# A minibinder for a pesticin C-terminus-like muramidase

The target is the pesticin C-terminus-like muramidase from Bilophila wadsworthia.

Target sequence: MAIAMEFIRNFLKKWETRQLIGYIPCEKRNYRGAPGEGFEPIGQSGVTIATGLDLGQQTRGSLIRYGIVGTLFEKLSPYLEKTRYRAIDALRERTLAVTDEECTLIDDLVHADYVRQA

Starting binder sequence: LKELLKRIKRVYKKLKKKYEYLRAYLKGLPPEDDPDFYPPPSDREAIYEVYIIIKKDLKFMKKIMKEFEKEMA

Structure prediction before any mutation:
Amino acid sequence: MAIAMEFIRNFLKKWETRQLIGYIPCEKRNYRGAPGEGFEPIGQSGVTIATGLDLGQQTRGSLIRYGIVGTLFEKLSPYLEKTRYRAIDALRERTLAVTDEECTLIDDLVHADYVRQA
Amino acid sequence: LKELLKRIKRVYKKLKKKYEYLRAYLKGLPPEDDPDFYPPPSDREAIYEVYIIIKKDLKFMKKIMKEFEKEMA
């Protein structure tokens, strides 16, 4: 085998745990911006990105605390504090997409903040 | 080895569905008067970048699955 097993495991974990396109956890199927109806958000869910970062539970202040700035901050801003059907409306108006690098940066910054609080 | 192949196949199926969704989204340019269906141009560029990453990773995963099946045969 030409590729190390650990590399394959990390590669799979990347795709099992992180999302590059914003979505909203919903009953039966998640909402990803498709046209139509029948999406019922679970609890107080908002637009979720990367490894489980729910923007509906985030504020401008929390993003600043993470160290999220610049164009990435502006990308995430429309979804902050919006949950349920307000989040659906926001995602219908504008699809949230982050690059591989942006996703990694979000994960790293949020993890670093979590470690600082421990 | 067999458990890892099952995991690879499961991830591949999920990622392929996402690929097909993004591909259809990019090919199905919205009517200009239906903004709820499609992102602004800058968001479309980011979606295209994600589409390319997923396409490349699907090809890589298919190659890995073939190598695993040969070693288990």

All structures and outcomes here come from computation, with designs compared by interface scores and nothing measured in an experiment.

## Helix 2 and the connecting loop

What does I54->A do in the binder's second helix? It leaves predicted binding about the same. Alanine removes most of a branched hydrophobic side chain, but neither version can be placed reliably on the target, so there are no contacts to compare. The starting design remains the running best.

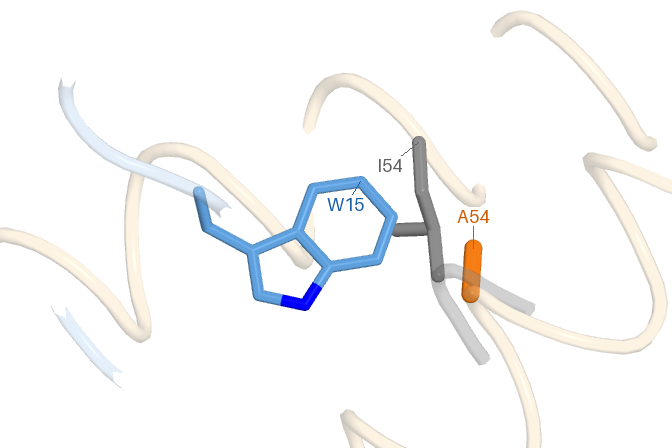
Binder mutation I54->A near target W15, with the old side chain in gray, the new one in orange and the target residue in blue. Dashes in these pictures mark polar contacts in a single prediction; the text counts only contacts that most of the models share.

What if D43->E in the loop is combined with I54->L and E71->A in helix 2? The result is inferior by the score and is set aside. These mutations lengthen one acid, reshape a hydrophobic side chain and remove another acid. The binding position is uncertain before and after, and no single mutation can be blamed.

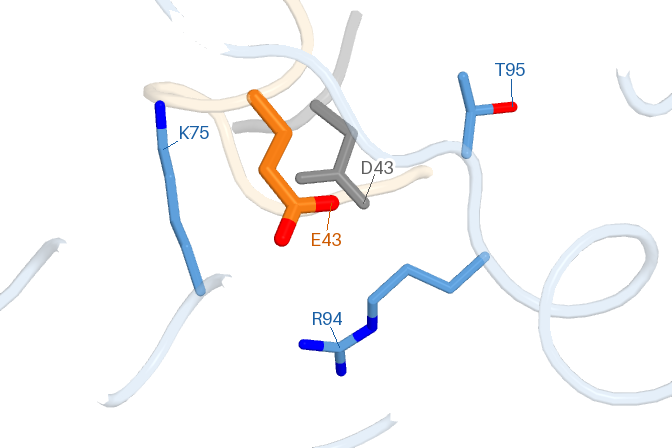
D43->E on the binder, with target K75, R94 and T95.

How does the loop mutation F37->G fare? Predicted binding is essentially unchanged, and the mutation is not kept. The phenylalanine has no dependable placement, while the glycine only grazes target G33 and A34, apparently too lightly to matter.

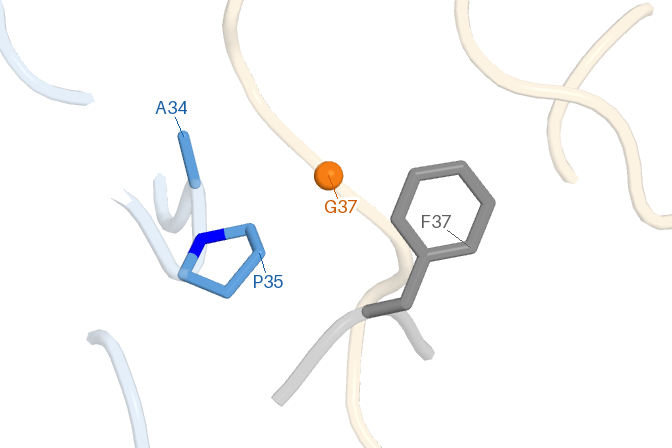
F37->G near target A34 and P35, with the old binder superimposed on the new pose.

What about P40->K, in the same loop? It is roughly level with the starting design, which stays the running best. A flexible, positive residue replaces a rigid one, but the model still finds no convincing way to dock the binder.

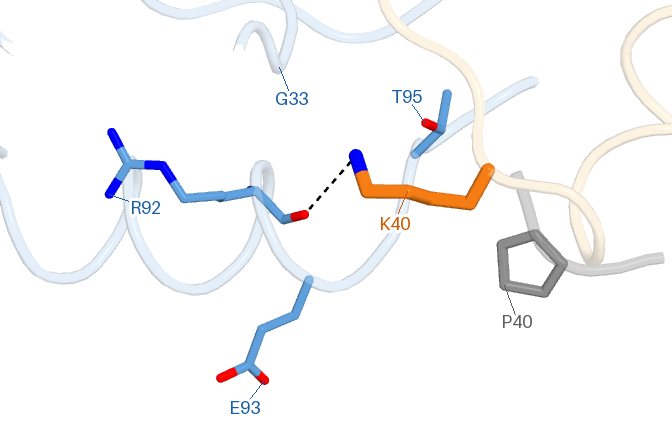
P40->K with target G33, R92, E93 and T95, the old binder overlaid on the new pose.

## The N-terminal end of helix 1

What happens with I8->T in the binder's first helix? It is predicted to strengthen binding and becomes the running best. The previously unsettled binder now has a defined position, with its T8 against target L12. Threonine is branched like isoleucine but smaller and more polar, and the reduced bulk may let this helix settle against the target's.

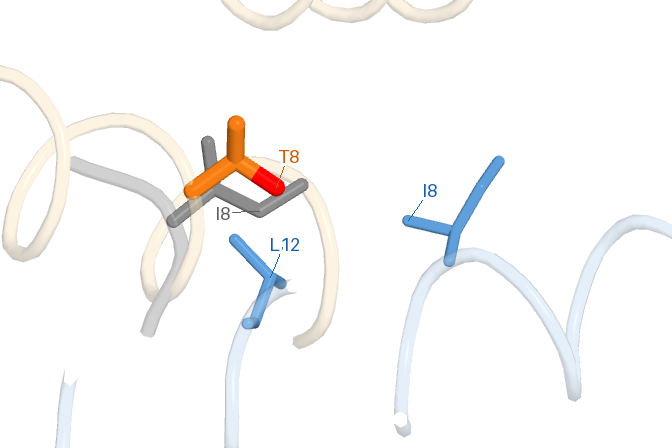
Binder I8->T beside the target's own I8 and L12.

Does R7->K, next door, make a difference? It gives a poorer predicted binder, so R7 stays. The arginine lies against target L12 and E16 and forms a salt bridge with the latter, whereas the lysine variant cannot be placed with confidence. Both residues are positive, which suggests that arginine's reach and broad hydrogen-bonding head matter beyond its charge.

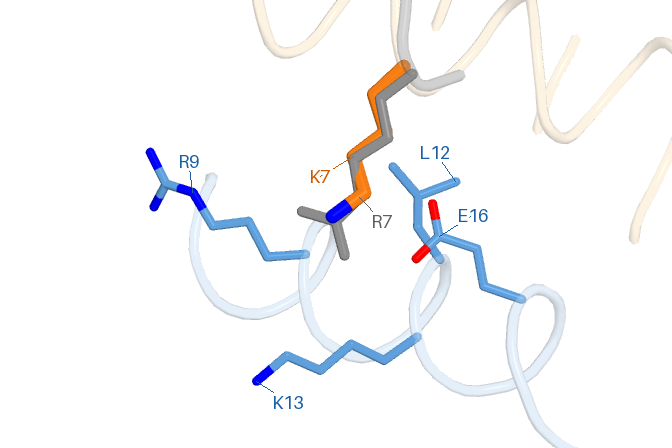
R7->K with target R9, L12, K13 and E16.

## Around target W15 and I21

What comes of I53->K in helix 2? The design is far superior by the score and takes over as the running best. Isoleucine touches target W15, L20 and D100, and lysine retains W15 and D100. Its carbon chain can plausibly cover the tryptophan while its positive tip complements the aspartate, though no salt bridge is modelled. The gain comes despite losing a hydrogen bond from binder S42 to the backbone of target T95 and a salt bridge from binder D57 to target K14.

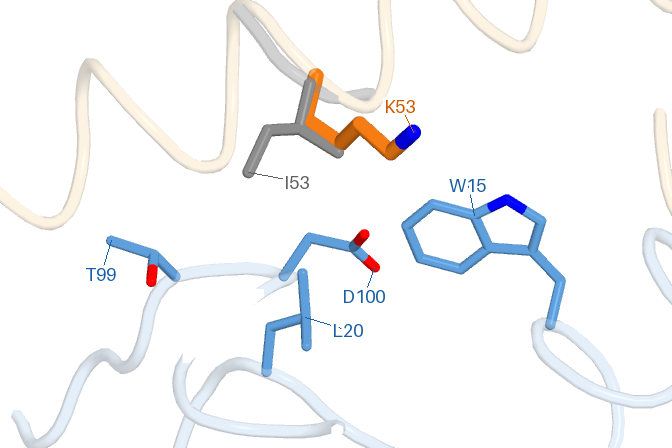
I53->K among target W15, L20, T99 and D100.

How do Y21->F, Y25->E and K63->R perform together? They make a better predicted binder, and all three enter the running best. Binder Y21 only brushes target R32, but F21 nestles among target I21, R32, G33, A34 and T95. Position 25, previously without a stable partner, now hydrogen-bonds to target T95, and binder K18 gains contact with target I21. Position 63 has no lasting contact either way. Shedding the hydroxyl may help the ring fit these loops, but this round cannot divide the credit.

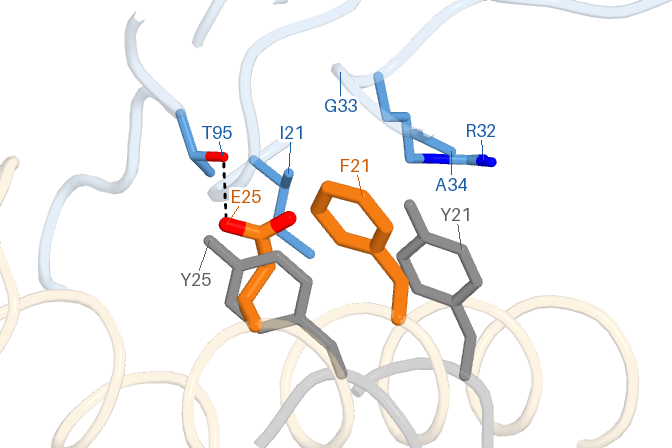
Y21->F and Y25->E with target I21, R32, G33, A34 and T95.

What does a different ring, F21->H, do there? It is predicted to weaken binding and is dropped. Histidine holds none of phenylalanine's contacts with the target loops. Binder K18 also loses target I21, and binder E25 loses its hydrogen bond, although binder V50 picks up target I21. With tyrosine also making little contact, the site seems to prefer a nonpolar ring.

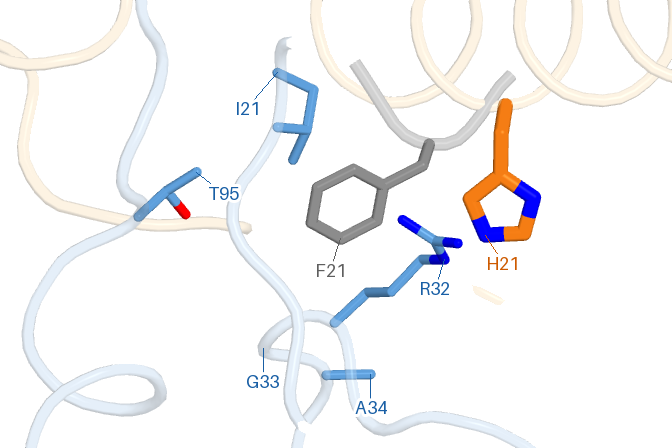
F21->H shown with target I21, R32, G33, A34 and T95.

And K18->F, one helical turn away? This is expected to be a much weaker binder, so K18 is retained. The lysine sits close to the like charge of target R32, yet it also lies against that residue and target I21, and hydrogen-bonds to target Q19. With phenylalanine, the binder has no reliable placement. Losing the hydrogen bond and adding a rigid ring probably cost more than any relief from repulsion.

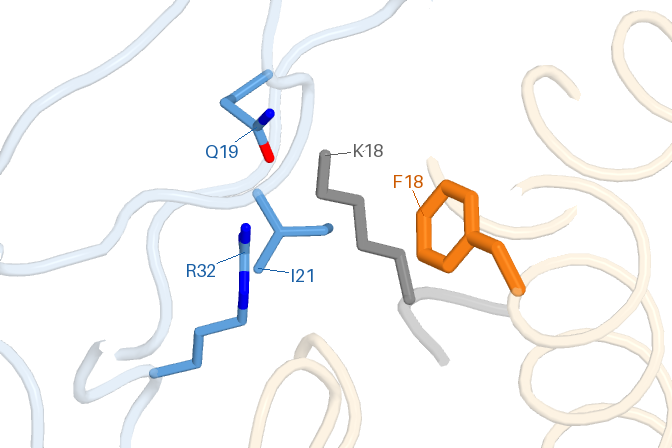
K18->F beside target Q19, I21 and R32.

What is the effect of L15->P in helix 1? The variant is far inferior by the score and is discarded. Leucine rests on target W15, while the proline design no longer docks convincingly. Proline lacks the backbone hydrogen-bond donor that a helix relies on, so it likely distorts the helix as well as removing the leucine contact.

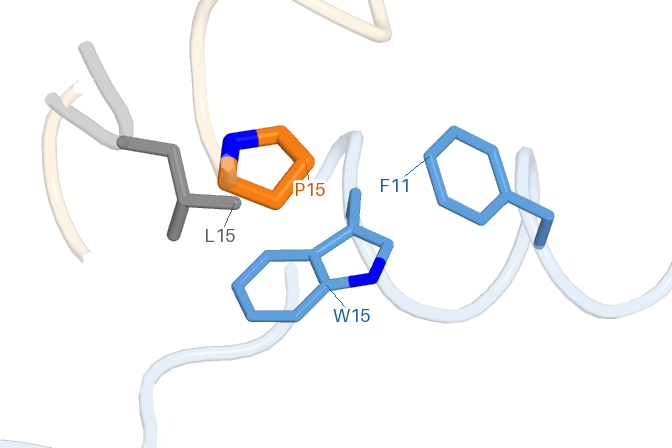
L15->P near target F11 and W15.

## The loop and the rim of the interface

Does Y38->I in the binder loop change anything? Predicted binding stays about level, and the running best stands. Neither side chain engages the target consistently, which fits that result. Elsewhere, binder F68 loses contact with target M1 at no evident cost.

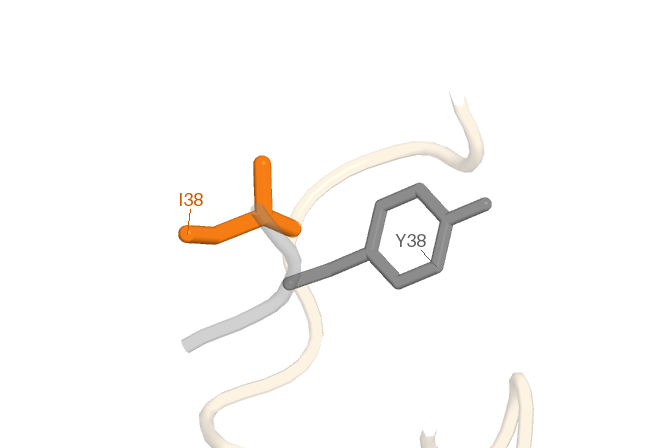
Y38->I, with no target residue near enough to be drawn.

What follows when D43->Q removes a charge from the loop? The design is comparable by the score and is not adopted. Aspartate touches target K75, whereas glutamine leans on target R94 and hydrogen-bonds to the backbone of T95. The contact between binder F68 and target M1 again disappears. This looks like an exchange of interactions of similar worth.

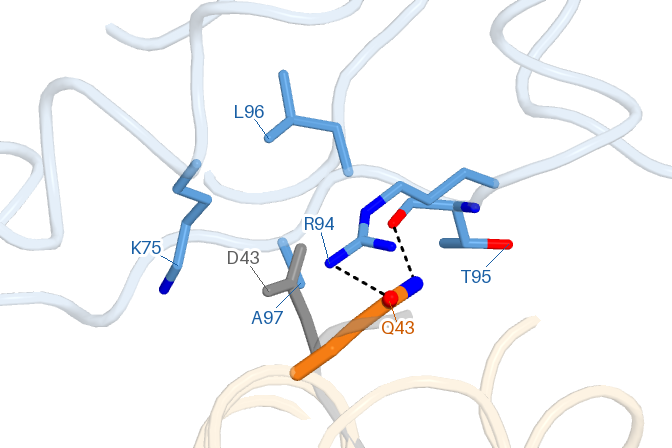
D43->Q with target K75, R94, T95, L96 and A97.

How does K17->R in helix 1 compare? It is expected to bind about as well, and K17 remains. The charge is preserved and neither residue has a steady target partner, so there seems little to gain or lose. Binder F68 once more parts from target M1.

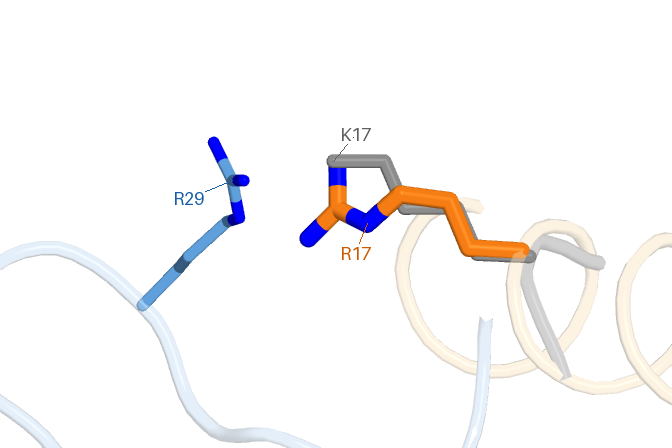
K17->R with target R29.

## The helical faces opposite target W15 and A97

What does K53->V do to helix 2? It yields a poorer predicted binder, and lysine is kept. In the running best, K53 reaches target W15, L20 and D100, but valine reaches only W15. The salt bridge from binder D57 to target K14 returns without making up the difference. Since isoleucine touches the same residues as lysine and also fares worse, a positive charge near D100 probably matters along with length.

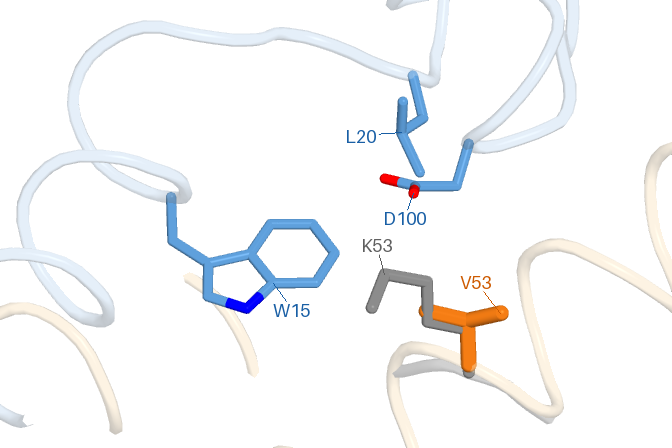
K53->V alongside target W15, L20 and D100.

What results from combining L15->V, Y38->I and A46->S? The set is predicted to weaken binding and is not carried forward. Binder V15 keeps target W15 and adds F11, binder S46 keeps target A97 and adds a hydrogen bond to K75, and position 38 stays unengaged. Elsewhere, binder T8 moves from target L12 to target I8, binder V11 gains target F11 and W15, and binder F60 loses target F11. The helices may have shifted into a poorer fit, though the contacts alone do not explain the decline. Y38->I is neutral by itself, which points toward the other two mutations without separating them.

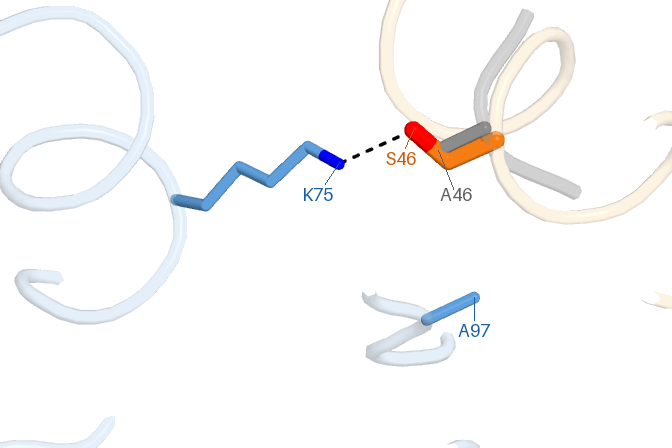
A46->S with target K75 and A97.

## The interface as a whole

The overall best design carries I8->T, Y21->F, Y25->E, I53->K and K63->R. It is a far better predicted binder than the start, and its interface is modelled with moderate confidence.

Final binder sequence: LKELLKRTKRVYKKLKKKYEFLRAELKGLPPEDDPDFYPPPSDREAIYEVYIKIKKDLKFMKRIMKEFEKEMA

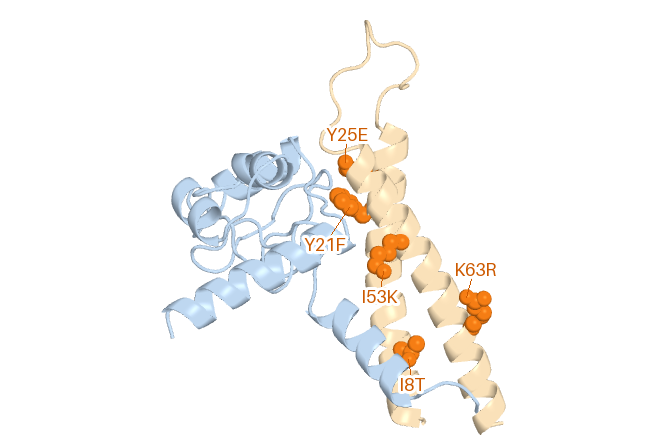
The whole final complex, with the target in pale blue, the binder in pale orange and the side chains that differ from the start as orange spheres.

What does this target want from a binder? The predictions favor two helices covering the hydrophobic surface formed by target I8, F11, L12 and W15. Binder L4, V11 and L15 contribute from helix 1, and I54, F60, M61, I64 and F68 from helix 2, while D57 hydrogen-bonds to target W15. Most of these roles rest on the modelled structure alone.

The comparisons favor arginine at binder position 7 to pair with target E16, the smaller threonine over isoleucine at 8, and a helix-friendly leucine at 15. They also favor lysine at 18 to reach target Q19, a nonpolar ring at 21 against the target loops, and a long, positive side chain at 53 beside target W15 and D100. Glutamate at 25 adds a modelled hydrogen bond whose separate value is untested.

The single mutations tried at binder positions 17, 37, 38, 40 and 43 make little difference. The predictions argue most strongly against proline at 15 and phenylalanine at 18, and also against lysine at 7, histidine at 21 and a branched hydrophobic residue at 53.